Reading an antibody interface on a four helix bundle protein

The surface in question joins the end of a helix to two loops. The helix offers Glu22, Asp25, Cys26, Arg29 and Gln32; the loops offer Ile27, Pro28 and Tyr33, then Lys87 and the run Ile89, Asp90, Trp91, Ser92, Ile93 and Phe94. Acidic, basic and greasy groups thus lie side by side. The target is a four helix bundle protein from the Patescibacteria group, and the sequence may be one domain of it.

Target sequence: MFKFETLEVWKKSVEFANLMIEIADCIPRNYQYSFGDQLRRAGLSVPNCIAEGNGRRSTKESNQLYNVSKGSVYECINIIIILDMRKLIDWSIFDKRKVYKLAEEIAKMLTGLMRRK

The binder is an antibody Fv with a heavy and a light chain, each numbered sequentially from its first residue.

Starting design: VH: DVQLQESGPSLVKPSQTLSLTCSVTGDSIGSAVLSWIRKFPGNRLEYMGYVLKSGKKNYNPSLKSRISITRDTSKNQYYLDLNSVTTEDTATYYCANTFPDYWGQGTLVTVSA VL: DIVLTQSPATLSVTPGNSVSLSCRASQSIKEHLHWYQQKSHESPRLLIKAANILLSGIPSRFSGSGSGTDFTLSINSVETEDFGMYFCQQRKDGNRTFGGGTKLEIK

Predicted starting complex, target first:
Amino acid sequence: MFKFETLEVWKKSVEFANLMIEIADCIPRNYQYSFGDQLRRAGLSVPNCIAEGNGRRSTKESNQLYNVSKGSVYECINIIIILDMRKLIDWSIFDKRKVYKLAEEIAKMLTGLMRRK
Amino acid sequence: DVQLQESGPSLVKPSQTLSLTCSVTGDSIGSAVLSWIRKFPGNRLEYMGYVLKSGKKNYNPSLKSRISITRDTSKNQYYLDLNSVTTEDTATYYCANTFPDYWGQGTLVTVSA
Amino acid sequence: DIVLTQSPATLSVTPGNSVSLSCRASQSIKEHLHWYQQKSHESPRLLIKAANILLSGIPSRFSGSGSGTDFTLSINSVETEDFGMYFCQQRKDGNRTFGGGTKLEIK
Repeated sequence: MFKFETLEVWKKSVEFANLMIEIADCIPRNYQYSFGDQLRRAGLSVPNCIAEGNGRRSTKESNQLYNVSKGSVYECINIIIILDMRKLIDWSIFDKRKVYKLAEEIAKMLTGLMRRK
Repeated sequence: DVQLQESGPSLVKPSQTLSLTCSVTGDSIGSAVLSWIRKFPGNRLEYMGYVLKSGKKNYNPSLKSRISITRDTSKNQYYLDLNSVTTEDTATYYCANTFPDYWGQGTLVTVSA
Repeated sequence: DIVLTQSPATLSVTPGNSVSLSCRASQSIKEHLHWYQQKSHESPRLLIKAANILLSGIPSRFSGSGSGTDFTLSINSVETEDFGMYFCQQRKDGNRTFGGGTKLEIK
């Protein structure tokens, strides 16, 4: 069991990444190569950068990757906003408030983590 | 080109289980959301339920006690089971993906003694 | 559950004239109303999503309007290929229902 697997922010980021992938899977087929692929990549980047940052030898290197992870949370929300403006997300399947709540929680946890170090 | 094709029996006796298969071709990723919809004689449409790629499911409450929707990701196939059918379940059954915006051709199932 | 009432049940029109089809929801569904066309011996086709967004490849003579409980599908200058069934569908909160349909037929 790797050390990053015990991080609360990592657990929440995996949940968030899975939610981004499910949303991307459900947008219309003709938007998959554009918005779908971008949302999947940004979503996966959140937990990936947390795991990689946890494995770095210095706090400075770790915080650089945690900051990239936070940027990827913002990128996901930006893509969600654009998809929602174009009515490409089926909010009968997904919960918009949960999406925003998870994103806010992860961003706050990452900010707090970087300030302690 | 995504293609959806329903298959299964065209005649089912009352009290039995209606079982249908939806086969998806031309989609290397597989359908993320697959829905079952039926059209009754007289042109009324009824949404039955869906399954996500994750396995998460949602059923029409009126069918919840009798319906099961499942998937086999290795075969890119999706299944509808409707238990304890009556003549009122006679309909054309469609599988469809997201929204839905791609529908199968539909298969007529008659429930008759 | 949310009931969608479509009117009229049948609409007879001469090609070239314009028509409007109504869909009324039993409670507010905001803009979560979608329009489908089904011609004889074909599967339904999505025309309009989210009340007023025309799908790619759908002729511009089709348009949608409304929000809340009252929705309209309009066809400007009906063509012979437009005859068939039209269904509205709502998808608010996971409970998905269809209207009873409007048959558009030649006068």

The structures and the binding outcomes here are all computed; none has been measured. Each mutant is compared with the working design, which is replaced only when a mutant is predicted to bind better.

What happens when heavy Tyr102→Thr, in CDR-H3, is combined with light Ile53→Arg, in CDR-L2? The pair is predicted to be neutral, so the working design stays. Heavy Tyr102 packs on target Arg29, whereas Thr102 makes no steady contact. Light Arg53 still packs on target Lys87, as Ile53 does. Elsewhere heavy Asp27 and Lys56 gain salt bridges with target Arg29 and Glu22, and heavy Ile29 packs on Arg29. These gains may offset the lost aromatic contact.

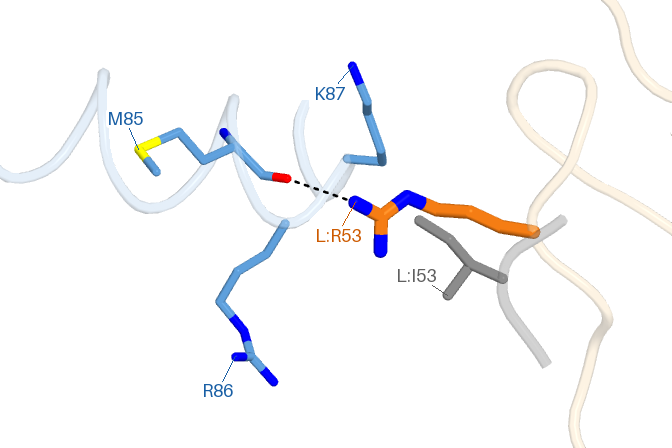
Close-up of light Ile53→Arg, with the old side chain gray, the new one orange, and target residues Met85, Arg86 and Lys87 blue. Here and below, any dashes link polar atoms that lie close in one sampled model; the description keeps to bonds found in a majority of the models.

How does CDR-L3 respond to light Arg91→Lys with light Arg96→Leu? This mutant is a poorer predicted binder and is set aside. Light Arg96 forms a salt bridge with target Asp90, and Leu96 finds no steady partner. Light Lys91 does gain a salt bridge with Asp90 and a backbone hydrogen bond to Ser92, which Arg91 only approaches. Leucine has no charge to offer an aspartate, which may contribute, but the two mutations are not separated.

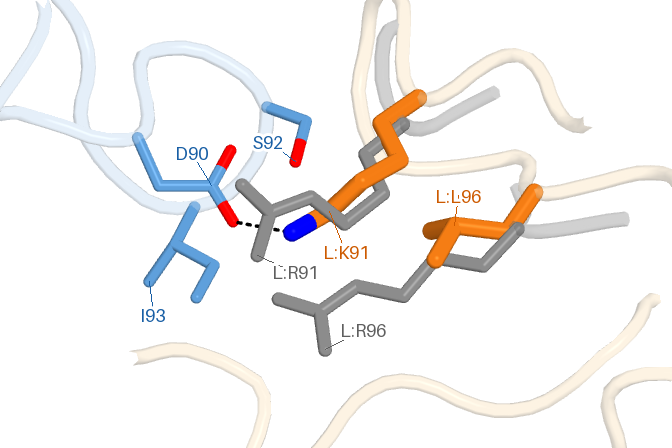
Close-up of light Arg91→Lys and light Arg96→Leu, with target residues Asp90, Ser92 and Ile93.

Can heavy Phe99→Leu, in CDR-H3, be paired with light Ile53→Trp, in CDR-L2? The prediction is neutral, and the working design is unchanged. Heavy Phe99 packs on target Pro28, while Leu99 makes only slight contact with Cys26 and Leu88. Light Trp53 packs on target Arg86 as well as Lys87. Heavy Asp27 now engages target Arg29 through packing and a salt bridge, and heavy Pro100 packs on Pro28, but heavy Tyr102 lets go of Arg29. Gains and losses may roughly cancel.

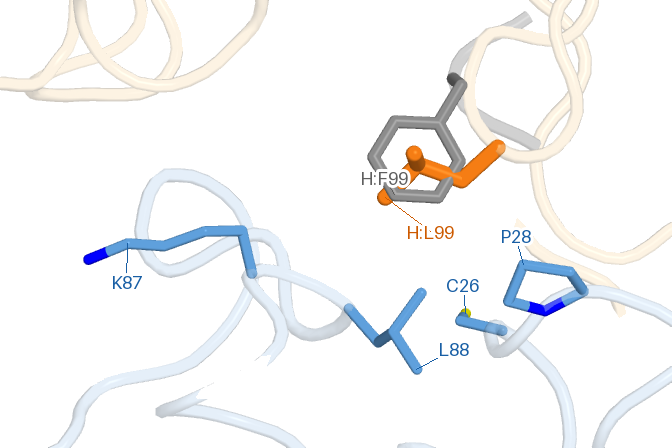
Close-up of heavy Phe99→Leu, with target residues Cys26, Pro28, Lys87 and Leu88.

What do heavy Thr98→Asn and light Asp93→Thr, one in each chain's third CDR, do together? They are predicted to be beneficial, and both are carried forward. Heavy Thr98 lies loosely by target Cys26, whereas Asn98 hydrogen-bonds to target Asp90. Light residue 93 only grazes Ser92 either way. Heavy Asp27 also packs on and pairs with target Arg29, and heavy Phe99 packs on Asp90, while heavy Tyr102 loses Arg29. A polar amide suits an aspartate, so the new bond plausibly helps, though the pair is untested apart.

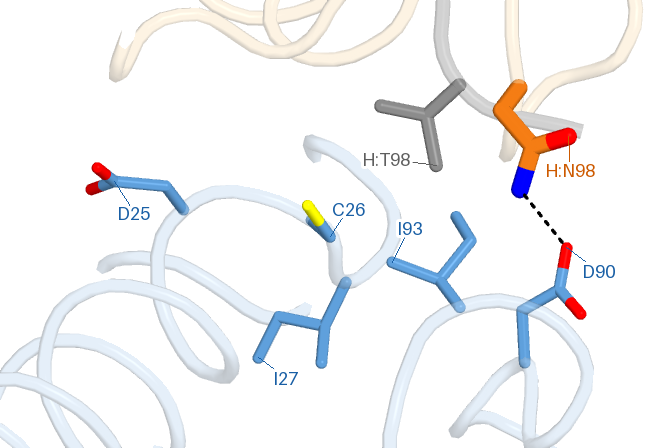
Close-up of heavy Thr98→Asn, with target residues Asp25, Cys26, Ile27, Asp90 and Ile93.

What follows from heavy Val33→Ile, in CDR-H1, with heavy Leu52→His, in CDR-H2? The mutant is predicted to be strongly deleterious, and the working design stands. Val33 packs on target Cys26 and Ile93, and Leu52 on Ile93. For the mutant, the model settles on no reliable arrangement, so its contacts cannot be read. Side chains of a different size may fit poorly here, but which mutation does the harm is unknown.

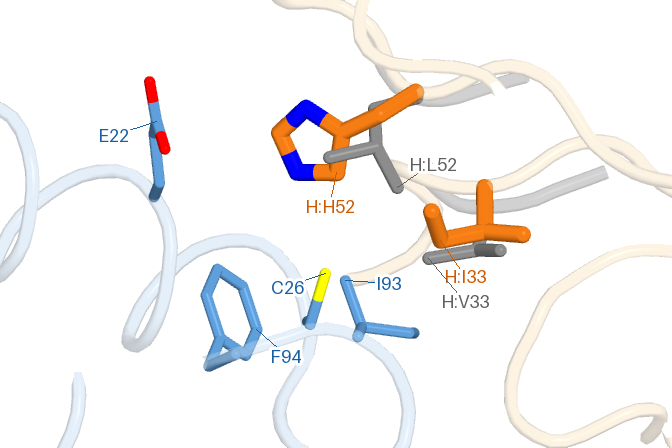
Close-up of heavy Leu52→His and heavy Val33→Ile, with target residues Glu22, Cys26, Ile93 and Phe94.

Where do heavy Ser28→Thr, in CDR-H1, and heavy Lys56→Arg, in CDR-H2, lead? To a better predicted binder, and both mutations join the working design. Residue 28 has no steady target contact before or after. Heavy Lys56 forms a salt bridge with target Glu22; Arg56 keeps it and adds a side-chain hydrogen bond to the backbone of Ile93. Heavy Ile29 gains packing on target Arg29, and the backbones of light Gly94 and target Ser92 become hydrogen-bonded. Arginine has more hydrogen-bonding groups than lysine, which may explain part of the gain.

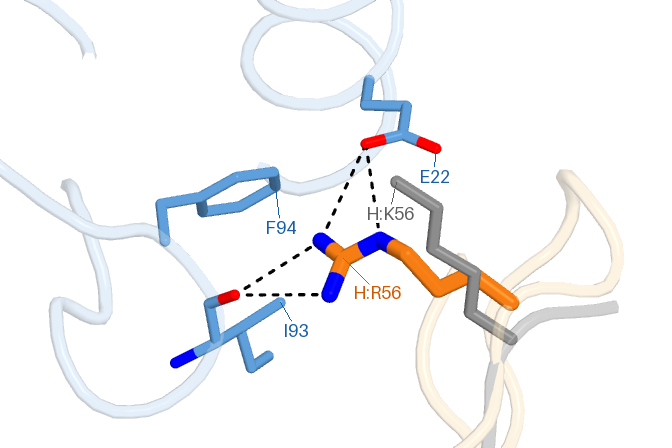
Close-up of heavy Lys56→Arg, with target residues Glu22, Ile93 and Phe94.

Does the interface accept heavy Val33→Asp, in CDR-H1, alongside light Lys92→Arg, in CDR-L3? No: the mutant is a far poorer predicted binder and is not kept. Heavy Asp33 still packs on target Ile93 but loses Cys26 and lies near Asp90, which is also negative. Light residue 92 sits loosely by Trp91 and Ser92 in both versions. Heavy Tyr50 gains a side-chain hydrogen bond to the backbone of Ser92, but heavy Ala32 loses Asp25, light Gly94 its backbone bond to Ser92, and light Arg96 its packing on Ile93. Repulsion between the two acids is a likely contributor.

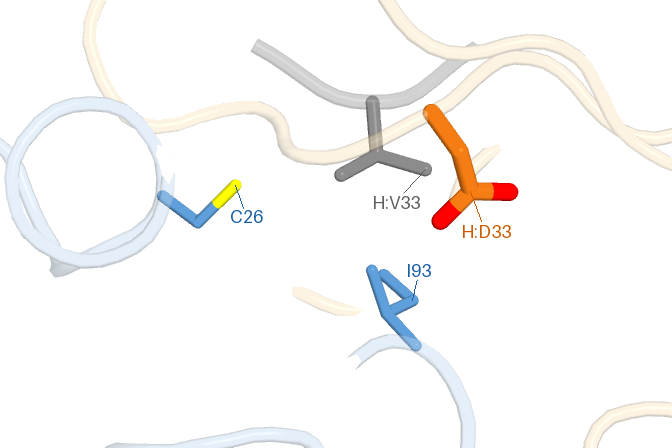
Close-up of heavy Val33→Asp, with target residues Cys26 and Ile93.

Suppose light Glu31→Asp, in CDR-L1, comes with light Arg96→Pro, in CDR-L3: what then? The result is predicted to be neutral, with no change to the working design. Light Asp31 keeps the salt bridge with target Lys87. Arg96 has a salt bridge with Asp90, a hydrogen bond to Ser92 and packing on Ile93; Pro96 merely brushes Ser92. Heavy Val33 loses Cys26 and light Gly94 its backbone bond, while heavy Leu52 gains packing on Glu22 and light Arg91 a hydrogen bond to Ser92. The contacts do not fully explain why so much can go at so little predicted cost.

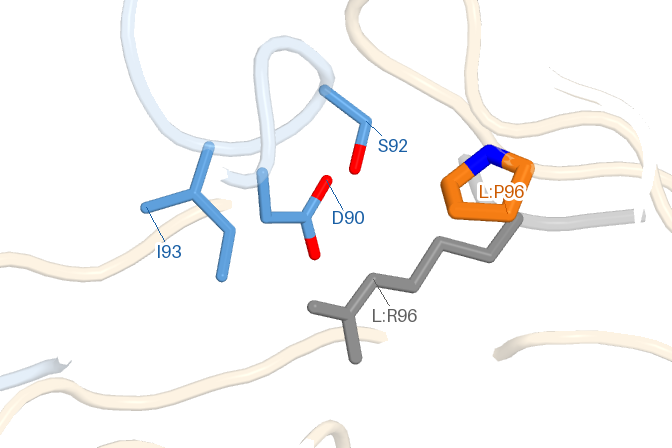
Close-up of light Arg96→Pro, with target residues Asp90, Ser92 and Ile93.

What if CDR-L3 turns acidic, through light Arg91→Glu and light Gly94→Asp? The prediction is strongly deleterious, and the working design remains. Light Arg91 pairs with target Asp90 and shares a backbone-to-backbone hydrogen bond with Ser92. Glu91 packs on and hydrogen-bonds to Ser92, but it faces Asp90 with a like charge. Asp94 loses Gly94's backbone bond to Ser92, heavy Val33 loses Cys26, and light Ala50 loses Lys87. Swapping attraction for repulsion at Asp90 probably hurts, although Asp94 may share the blame.

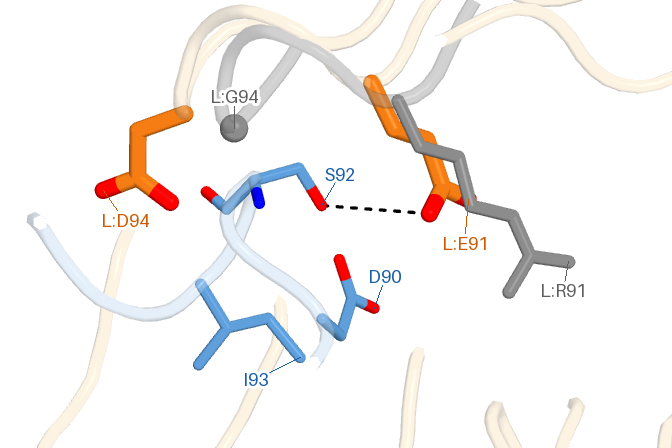
Close-up of light Arg91→Glu and light Gly94→Asp, with target residues Asp90, Ser92 and Ile93.

How does the heavy chain fare with Gly30→Leu, in CDR-H1, and Arg56→Phe, in CDR-H2? It becomes part of a far poorer predicted binder, which is rejected. Heavy Gly30 lies close to target Asp25, Cys26, Ile27, Arg29 and Gln32, whereas Leu30 has no steady contact. Phe56 has none either, so the salt bridge with Glu22 and the bond to the backbone of Ile93 both vanish. Light Arg96 also stops packing on Ile93. Phenylalanine cannot replace arginine's charge, a plausible part of the loss.

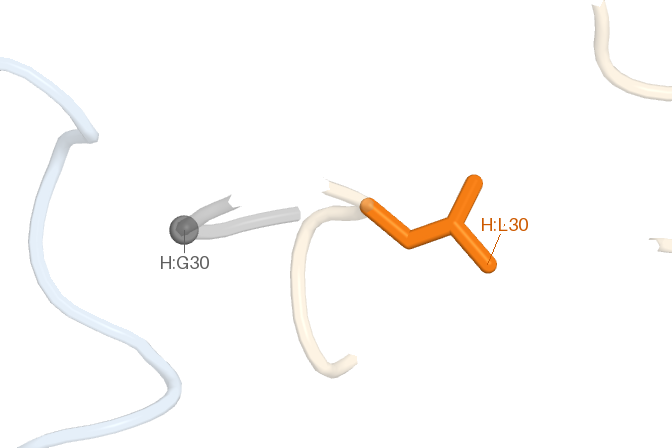
Close-up of heavy Gly30→Leu, with the old binder laid onto the new pose and no target residue close enough to be drawn.

Is there anything to gain from heavy Ser31→Lys, in CDR-H1, with light Thr93→Asp, in CDR-L3? The mutant is predicted to be about as good a binder, so nothing is carried forward. Heavy residue 31 stays in slight contact with target Asp25, and light residue 93 with Ser92. Heavy Leu52 gains Glu22 and Phe94, while heavy Val33 loses Cys26, light His32 loses Trp91, and light Gly94 loses its backbone bond. Neither new charge finds a firm partner, which fits the small effect.

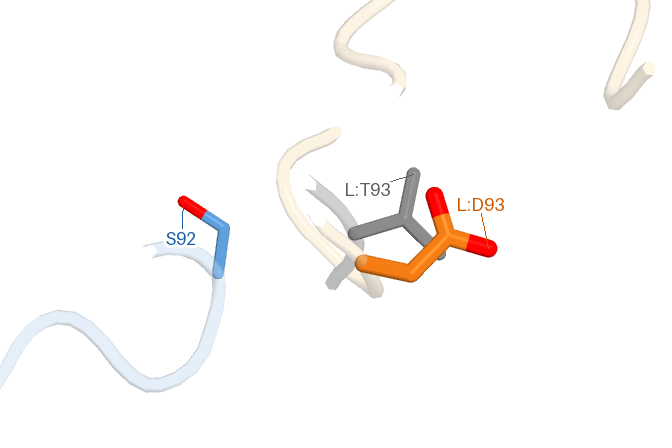
Close-up of light Thr93→Asp, with target residue Ser92.

What becomes of CDR-L2 with light Ala50→Thr and light Ile53→Met? This too is predicted to be neutral, and the working design holds. Ala50 and Ile53 both pack on target Lys87; Thr50 only skims it, and Met53 lies loosely by Arg86. The backbone bond between light Gly94 and Ser92 is lost as well. The contacts alone do not show why these losses cost so little.

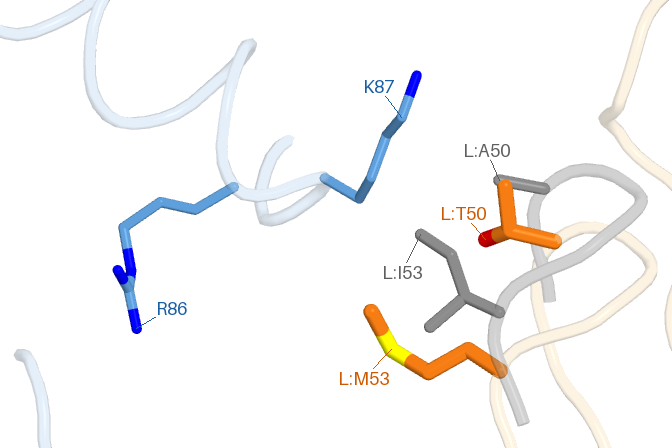
Close-up of light Ile53→Met and light Ala50→Thr, with target residues Arg86 and Lys87.

Can CDR-H2 take heavy Tyr50→Ile and heavy Ser54→Pro? The pair is predicted to be strongly deleterious and is dropped. Ile50 still packs on target Ile93, as Tyr50 does. Ser54 packs on and hydrogen-bonds to Glu22, while Pro54 only grazes it. Heavy Asn58 gains Ile93, but heavy Ile29 loses Arg29, and heavy Ala32 loses Asp25 and Cys26. Proline's side chain cannot form a hydrogen bond, which may matter beside Glu22.

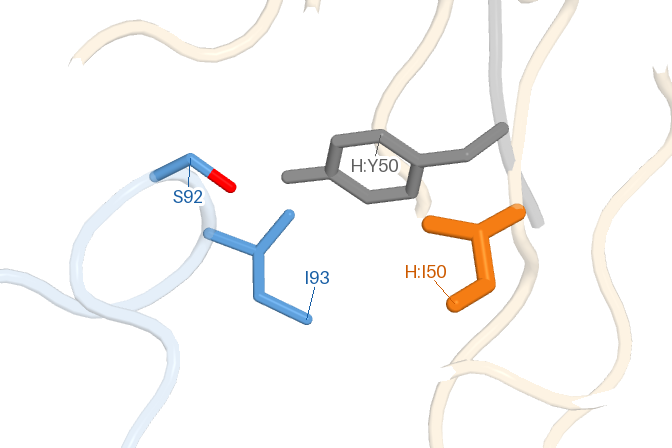
Close-up of heavy Tyr50→Ile, with target residues Ser92 and Ile93.

What does heavy Leu52→Trp, in CDR-H2, bring when joined by light Arg91→Leu, in CDR-L3? It brings a far poorer predicted binder, and the working design stays. Trp52 actually touches more of the target, packing on Glu22, Cys26, Ile93 and Phe94. Yet heavy Val33 loses Cys26 and heavy Ser54 loses Glu22 entirely. Light Leu91 keeps the backbone bond to Ser92 but not the salt bridge with Asp90. The bulky tryptophan may displace its neighbors, and the lost charge may add to the damage.

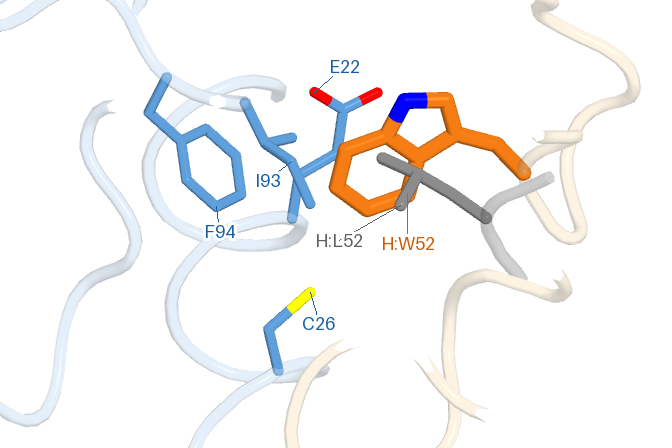
Close-up of heavy Leu52→Trp, with target residues Glu22, Cys26, Ile93 and Phe94.

How do heavy Phe99→Asn, in CDR-H3, and light Ala50→Phe, in CDR-L2, perform together? They are predicted to be beneficial, and both enter the working design. Heavy Phe99 packs on target Asp90; Asn99 instead packs on Pro28 and makes a side-chain hydrogen bond to the backbone of Cys26. Light Phe50 packs on Lys87, as Ala50 does, while light Lys49 loses its bond to that residue's backbone. Asparagine's polar group and phenylalanine's larger surface could each help, but their shares are unknown.

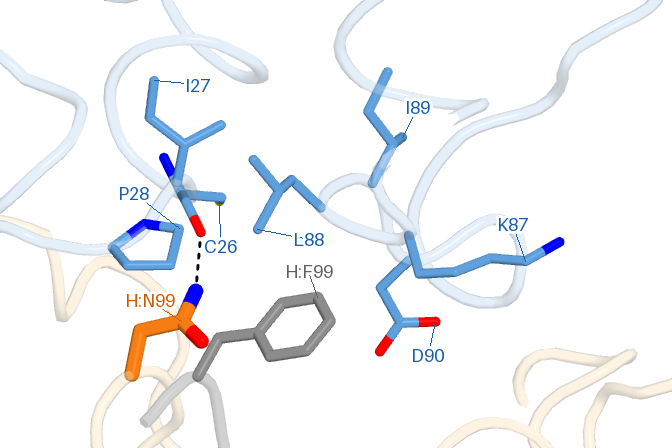
Close-up of heavy Phe99→Asn, with target residues Cys26, Ile27, Pro28, Lys87, Leu88, Ile89 and Asp90.

What changes with heavy Asp27→Glu and heavy Ser31→Val, both in CDR-H1? Very little: the prediction is neutral, and the working design is kept. Glu27 retains the salt bridge with target Arg29 but not the packing. Val31 has no steady contact, where Ser31 only grazes Asp25. Heavy Ile29 loses its packing on Arg29 and Gln32. The preserved negative charge at residue 27 may help to limit the cost.

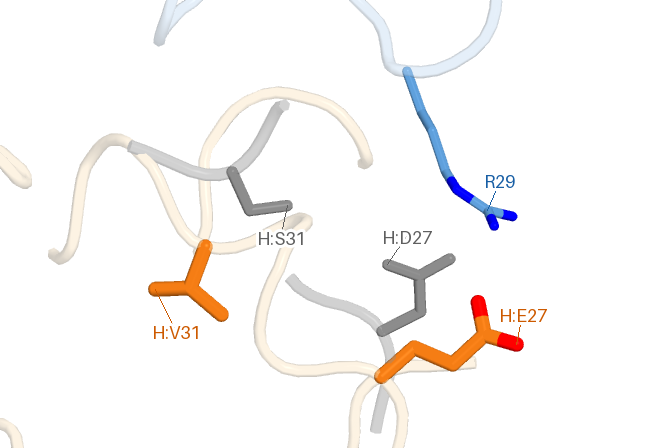
Close-up of heavy Asp27→Glu and heavy Ser31→Val, with target residue Arg29.

The best design overall is therefore the one that gains heavy Asn99 and light Phe50, on top of heavy Thr28, Arg56 and Asn98 and light Thr93. It is predicted to bind far better than the starting design.

Final design: VH: DVQLQESGPSLVKPSQTLSLTCSVTGDTIGSAVLSWIRKFPGNRLEYMGYVLKSGRKNYNPSLKSRISITRDTSKNQYYLDLNSVTTEDTATYYCANNNPDYWGQGTLVTVSA VL: DIVLTQSPATLSVTPGNSVSLSCRASQSIKEHLHWYQQKSHESPRLLIKFANILLSGIPSRFSGSGSGTDFTLSINSVETEDFGMYFCQQRKTGNRTFGGGTKLEIK

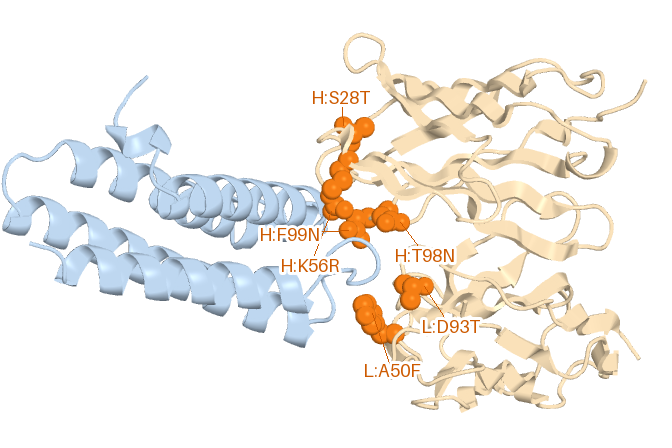
The whole final complex, with the target pale blue, the binder pale orange, and the side chains that differ from the start shown as orange spheres.

What, then, does this target want from a binder? Around target Ile93, the predictions favor keeping heavy Val33, Tyr50 and Leu52. Every mutant that changes one of them is strongly deleterious, though always alongside a second mutation. Extra bulk is no remedy at heavy 52, and an acid at heavy 33 meets target Asp90.

Charge matters around this center. Target Glu22 favors a basic side chain at heavy 56, with arginine in the better design, and heavy Ser54 beside it. Target Arg29 favors an acid at heavy 27, where aspartate and glutamate look equivalent. Target Asp90 favors a basic residue at light 91 and suits asparagine at heavy 98; acids nearby are best avoided. Light Arg96 also pairs with Asp90, but its importance is unsettled, since one mutant lacking it is poorer and another is neutral. An acid at light 31 suits target Lys87.

At heavy 99, asparagine can reach the backbone of target Cys26, and at light 50, phenylalanine can cover Lys87; their shared benefit cannot be divided. Light 53 tolerates arginine, tryptophan and methionine, and heavy 31 tolerates lysine and valine, so these positions offer freedom rather than an evident route to stronger predicted binding.